# A nanobody against a Dehalococcoidia antibiotic biosynthesis monooxygenase

The surface this nanobody covers on the antibiotic biosynthesis monooxygenase of a Dehalococcoidia bacterium runs from a helical patch of leucines and phenylalanines, through an arginine-bearing loop, onto a strand. All structures and outcomes here are computed predictions, untested by experiment.

Target sequence: MIVLIANLKVTEGKGNDVIEAFKEVVPKIRQDPGTVAYNILQAADDPDKITVYEKYENLEALQYHGQTEHFREFGRSTRDLFAGRAEITRYEEVV

Starting nanobody: DVQLQESGGGSVQAGGSLTLSCTASGLNAILTDIGWYRQAPGKERELIATIMPFGLPAYKDSVQGRFIITRDNTGDNTKSTVTLQMNRLKPEDTAVYYCNTLDVDKRKETWGQGTRVTVSS

Predicted structure:
């Protein structure tokens, strides 16, 4: 299992636009082979604070996810919504 | 270790276009963030565009809508080529441009040697 948590650097005031874009693509992402979980979290007190929880069976599934047309199109359609590198950390699922 | 090769710098008139290329090898492309920084004379180095391991781009406001970053992974993800298409260039874009990689798993950064871009008014 590959577990990633990504804290996104959202352009100020664009958090709800990011959420709307994710609502369009997440159902497709969840159908990708080997994608176990893909959840978008928005902080209750800060709409621009967005975190992604991702879980994949293996590295090949993670690679597949990044190469899909629906995820590449998501990247093109959201290019104005992110202001910097996401903070991404790999976790080991211990329980 | 990661090896970086930058190319595509040069001189153009304001309003012109340039394409920068960065070929990175010796990496795990699906766990590596790749981006472009620039440093103008007398200024701090700044991140201007990046493309995350999953192909998700981000841009600094000053280049938004003018620059396009794209990425192609090859060699069973041991090699990545990142392209920065720079359009509608302004004299303020004059800088040395640096390719940078960040391995998100190992927390390791690697820098290119830089390529100079000069935009004349």
């Amino acid at each position: 299992m590959i577990v990633l948590i990504a804290n996104l650097k959202v352009t100020e005031g664009k958090g709800n636009d990011v959420i709307e874009a994710f609502k369009e693509v997440v159902p497709k992402i969840r159908q990708d082979p080997g994608t176990v979980a893909y959840n978008i979290l928005q902080a209750a007190d800060d709409p621009d604070k967005i975190t992604v929880y991702e879980k994949y069976e293996n590295l090949e599934a993670l690679q597949y996810h990044g190469q899909t047309e629906h995820f590449r199109e998501f990247g093109r359609s959201t290019r104005d919504l992110f202001a910097g590198r996401a903070e991404i950390t790999r976790y080991e699922e211990v329980v | 270790d990661v090896q970086l090769q930058e190319s595509g710098g040069g001189s153009v008139q304001a309003g012109g276009s340039l394409t920068l290329s960065c070929t990175a090898s010796g990496l795990n492309a699906i766990l590596t963030d790749i981006g472009w920084y620039r440093q103008a004379p007398g200024k701090e180095r700044e991140l201007i565009a990046t493309i995350m391991p999953f192909g998700l781009p981000a841009y600094k406001d000053s280049v938004q809508g003018r620059f396009i970053i794209t990425r192609d992974n090859t060699g069973d993800n041991t090699k990545s080529t990142v392209t920065l298409q720079m359009n509608r260039l302004k004299p303020e874009d004059t800088a040395v441009y640096y390719c940078n990689t960040l391995d998100v798993d190992k927390r390791k950064e690697t820098w290119g040697q830089g390529t100079r871009v000069t935009v004349s008014s």

Numbering is sequential along each chain and follows no antibody scheme. At the start, CDR1 and CDR2 meet the target's helices and loop, while CDR3 reaches from target R85 in the loop to R90 on the strand. Each mutant is made from and compared with the baseline, the best design so far.

## The rim and the loop supports

The first mutant combines L56V and D105N, and the predicted advantage goes to the baseline by a wide margin. Binder L56 in CDR2 rests against target F74 and F82, while D105 in CDR3 forms a salt bridge with target R90. The mutant has no reliable pose. Valine's shorter reach, asparagine's lack of charge or both could be responsible.

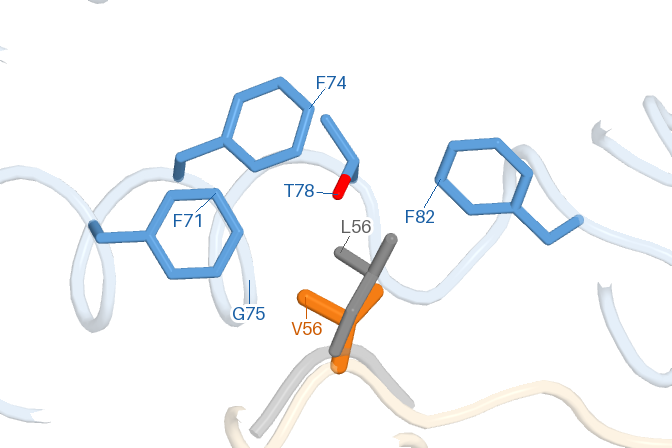
L56V beside target F71, F74 and F82, with the old side chain gray, the new one orange and target residues blue. Only one of the repeated predictions is pictured each time, with dashes for its possible hydrogen bonds; only those that persist from model to model count as bonds in the text.

Against the baseline, I34D with T101Q is predicted to bind better. Binder position 34 in CDR1 only grazes target R85 before and after, and position 101 in CDR3 has no steady target contact. Elsewhere, binder L31 gains target R90, binder I30 loses target L59 and Q63, and binder F54 trades target L62 for target A6 and E54. The benefit may be indirect, through how the loops sit. Both edits are carried forward.

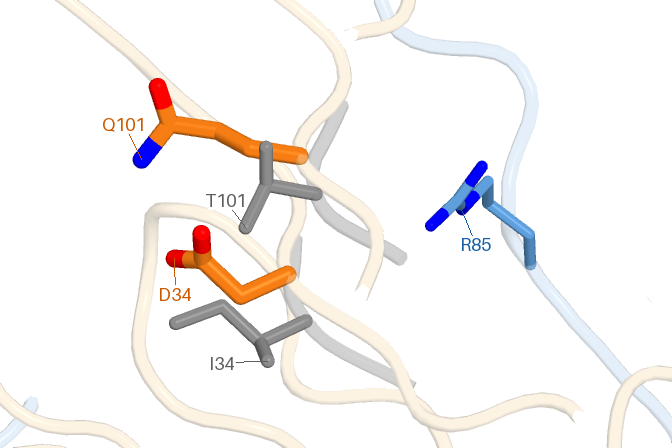
I34D and T101Q, shown with target R85.

## The strand and the helical patch

For V104A with R107Y, we'd expect far weaker binding than the baseline's. In the baseline's CDR3, V104 lies against target I88 and R107 hydrogen-bonds to target T89. The mutant cannot be placed with confidence. Alanine offers less nonpolar surface and tyrosine has a different hydrogen-bonding geometry, so either may loosen the hold on the strand.

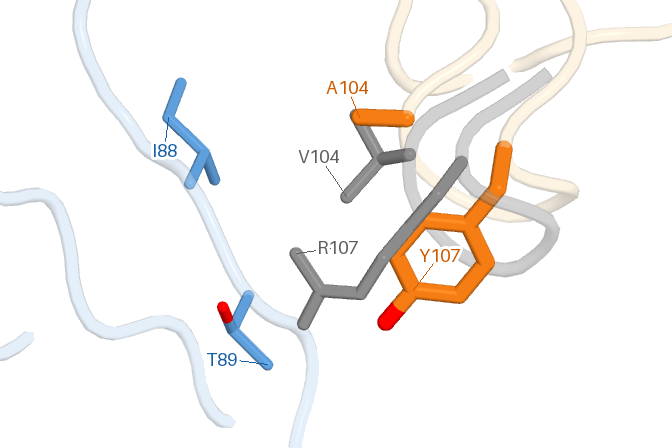
V104A and R107Y beside target I88 and T89.

Modeled alone, F54I appears to impair binding severely. Binder F54 in CDR2 touches target A6, E54, F71 and I88; isoleucine keeps F71 and picks up L62 but loses the rest. Its side chain, branched close to the backbone, may fit this spot poorly, which need not mean that a ring is required.

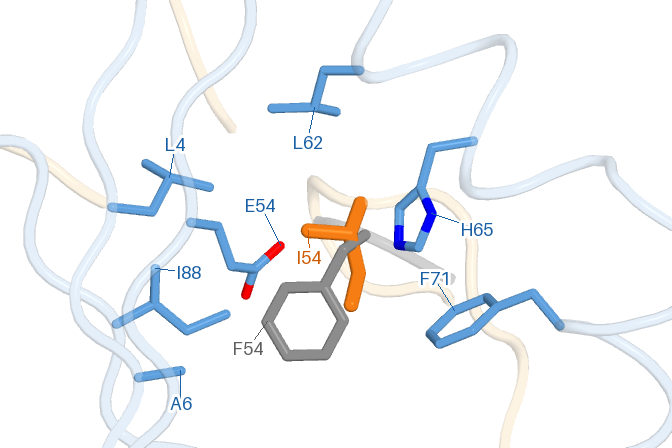
Binder F54I among target A6, E54, L62, F71 and I88.

## The target's arginines

D105A is likely a major setback. Alanine removes the carboxylate that pairs with target R90, and no dependable pose emerges. With no other edit present, the loss traces to binder position 105, probably to that salt bridge.

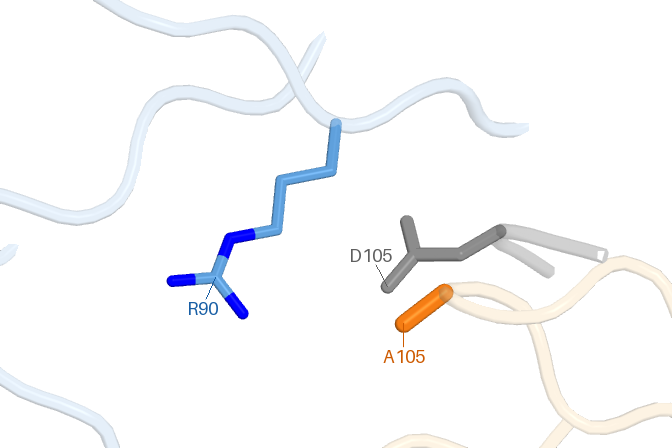
D105A opposite target R90.

The computed binding call for D33N is a large loss. Binder D33 in CDR1 lies against target R85 and forms a salt bridge with it, whereas the mutant's placement is uncertain. Asparagine is nearly the same size as aspartate, which suggests that the charge is what counts.

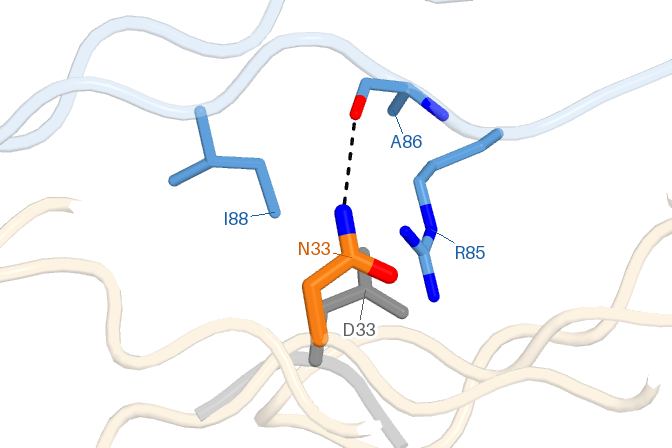
D33N beside target R85, A86 and I88.

Between P57E and the baseline, the predicted advantage goes to the mutant. Binder P57 in CDR2 only brushes target G75 and F82; glutamate lies along target R79 and forms a salt bridge, a plausible source of the gain. Binder M52 also gains target R85, binder L31 loses target R90, and binder F54 moves from target A6 and I88 to L4 and L62. P57E joins the baseline.

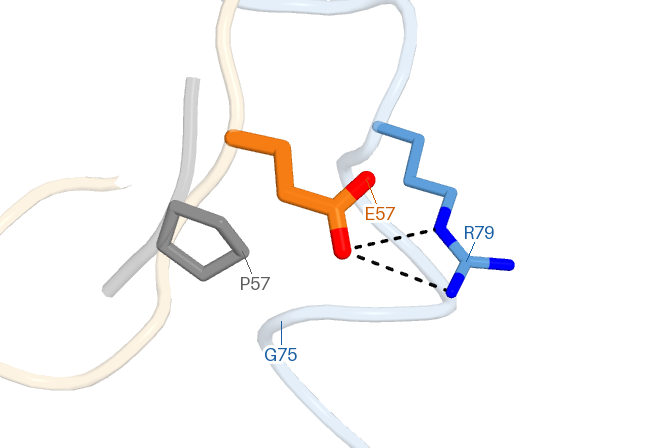
P57E beside target G75 and R79.

Compared with this new baseline, D105E comes out worse in prediction. Both acids form the salt bridge with target R90, so the contacts do not explain the difference. Glutamate's extra methylene may make the pairing more strained or more costly to hold still.

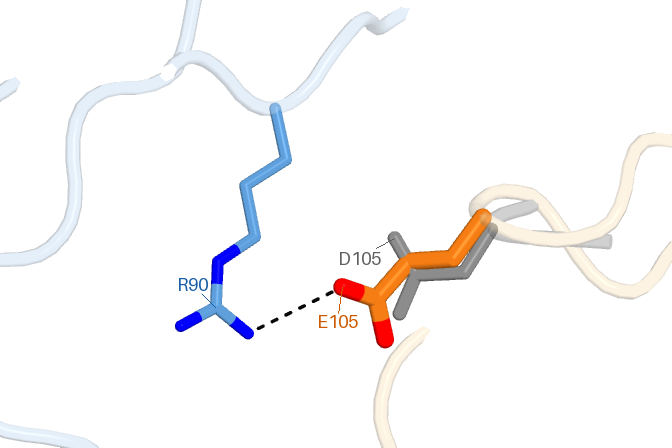
D105E opposite target R90.

With D105A and E109D together, we'd expect binding to be much weaker than the baseline's. These CDR3 acids pair with target R90 and R85, respectively, and the mutant has no trustworthy pose. D105A is damaging alone on an earlier baseline, so the result says little about shortening binder E109.

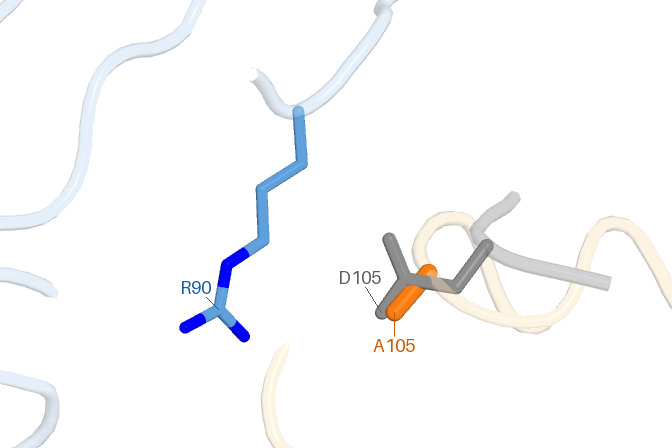
The D105A edit of this pair, with target R90.

## Along the strand and the loop

The next mutant modeled carries D34I and R107G, and it appears to weaken binding greatly. Binder D34 only skims target R85, and binder R107 hydrogen-bonds to target T89; the mutant's contacts are unresolved. Since D34I restores the starting residue, suspicion falls more on glycine, which removes a side chain and can loosen CDR3, but neither edit is isolated.

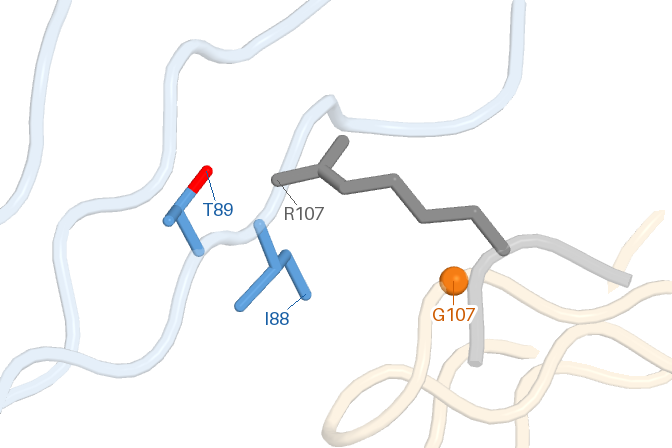
R107G beside target I88 and T89.

L56R with L102T is likely a large step back. Binder L56 sits among target F71, F74 and F82, and binder L102 leans on target R85. No convincing pose is found for the mutant. Burying arginine's charge in that nonpolar cluster may be costly, and threonine may be too short to cover R85.

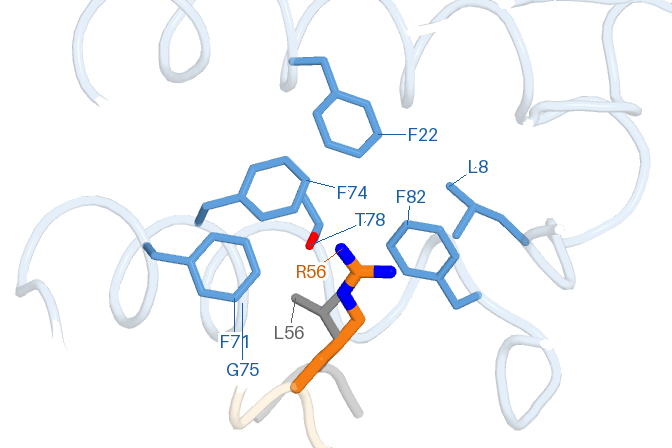
L56R among target F71, F74, T78 and F82.

For D33W with N100D, the predicted call is a heavy loss. Binder D33 holds target R85 through packing, a salt bridge and a backbone hydrogen bond, and binder N100 hydrogen-bonds to the same arginine. The mutant has no well-defined placement. Tryptophan may crowd the site while removing its charge, and an acid at binder position 100 does not appear to compensate.

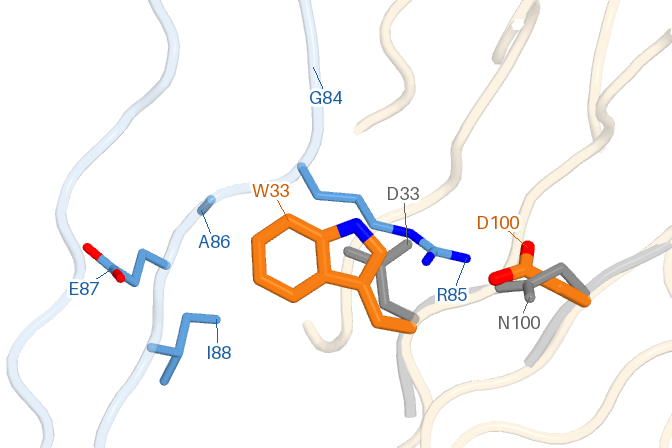
D33W and N100D laid onto the baseline's pose, near target G84, R85, A86 and I88.

Set E57T and A58I against the baseline, and the modeled advantage lies firmly with the baseline. Binder E57 pairs with target R79, while A58 nestles against target F82, A83 and G84. The mutant cannot be positioned reliably. Threonine gives up the charge, and isoleucine may be too bulky so close to the loop; either could explain the large drop.

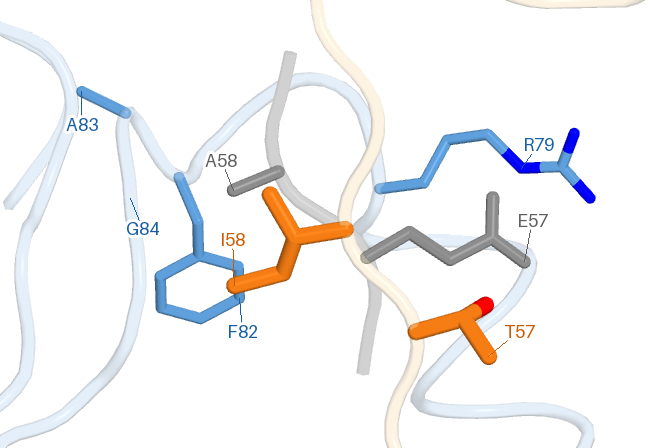
E57T and A58I beside target R79, F82, A83 and G84.

## CDR1 and the tip of CDR2

Relative to the baseline, I30L is computed to be far worse. Binder position 30 touches target L59 with either side chain, so the contacts leave this unexplained. The isomers differ only in branching, which may matter for the shape of CDR1.

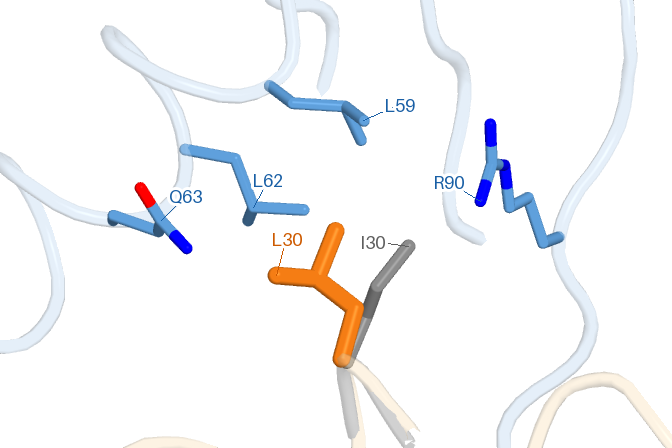
I30L near target L59, L62, Q63 and R90.

For D33Y, we'd expect much weaker binding than the baseline's. Tyrosine touches target R85, A86 and I88 and hydrogen-bonds to the backbones of A86 and I88, and binder L47 also reaches R85. However, R85 loses its salt bridges with binder D33 and E109 and its packing with L102. The new contacts seem a poor exchange for the charged cradle around this arginine.

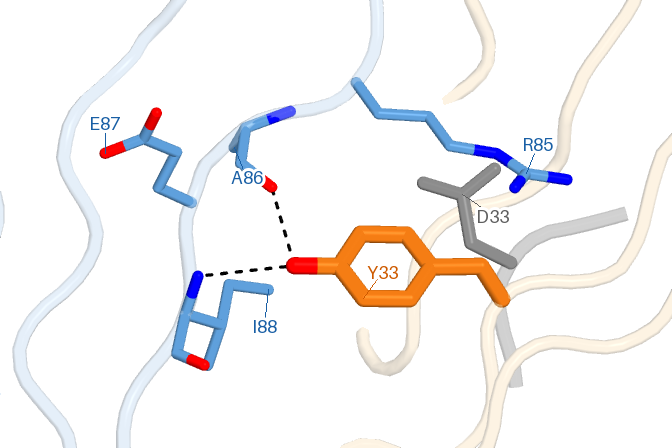
D33Y beside target R85, A86, E87 and I88.

Modeled together, D34G and F54S appear to enhance binding. Binder position 34 still only grazes target R85. Binder F54 touches target L4, L62, H65, G66 and F71, and serine keeps only F71. Meanwhile binder I30 gains target L62 and Q63, binder L31 gains target L59, and binder M52 loses target R85. A smaller CDR2 tip or a more flexible backbone may let CDR1 settle onto the helices, though neither edit can be credited alone. Both are kept.

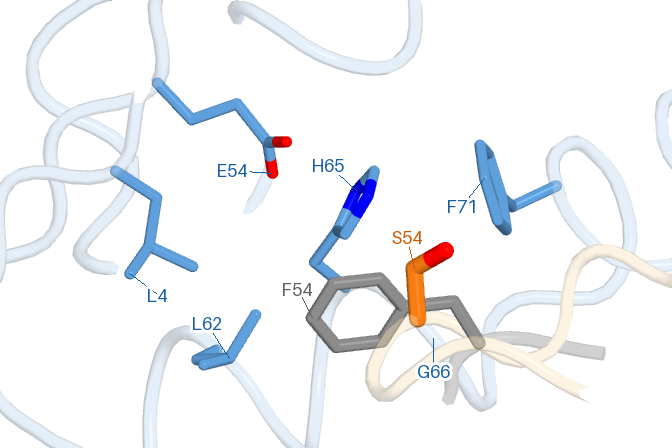
Binder F54S among target L4, L62, H65, G66 and F71.

## The whole interface

This last mutant is the best design overall and is predicted to bind far better than the start, from which it differs by I34G, F54S, P57E and T101Q. Its interface is modeled with confidence.

Final nanobody: DVQLQESGGGSVQAGGSLTLSCTASGLNAILTDGGWYRQAPGKERELIATIMPSGLEAYKDSVQGRFIITRDNTGDNTKSTVTLQMNRLKPEDTAVYYCNQLDVDKRKETWGQGTRVTVSS

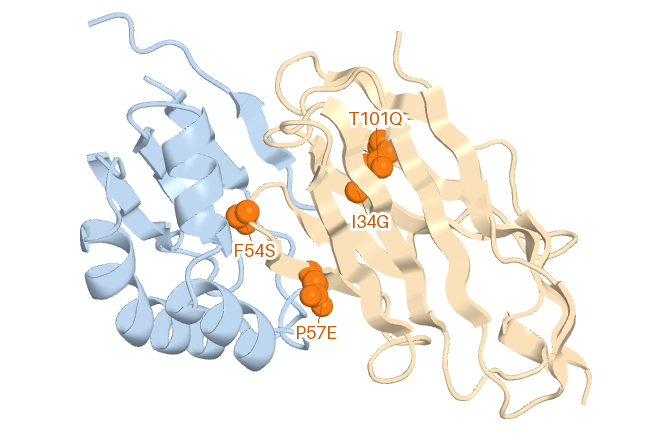
The final complex, with the target pale blue, the binder pale orange and side chains that differ from the start as orange spheres.

The predictions favor acids facing the target's arginines: aspartate at binder position 33 for R85, glutamate at 57 for R79, and aspartate at 105 for R90. Neutral replacements at 33 and 105 fare badly, and even glutamate falls short at 105. Binder N100, L102 and E109 also surround target R85, though they are changed only alongside other edits.

On similarly paired evidence, the predictions favor leucine at binder position 56 for the target's phenylalanines, a small residue at 58 against the loop, and V104 and R107 along the strand. Isoleucine is preferred to leucine at binder position 30. At 54, the predictions disfavor isoleucine but accept serine when glycine occupies 34. Above all, they argue against giving up a salt bridge in return for more bulk at the interface.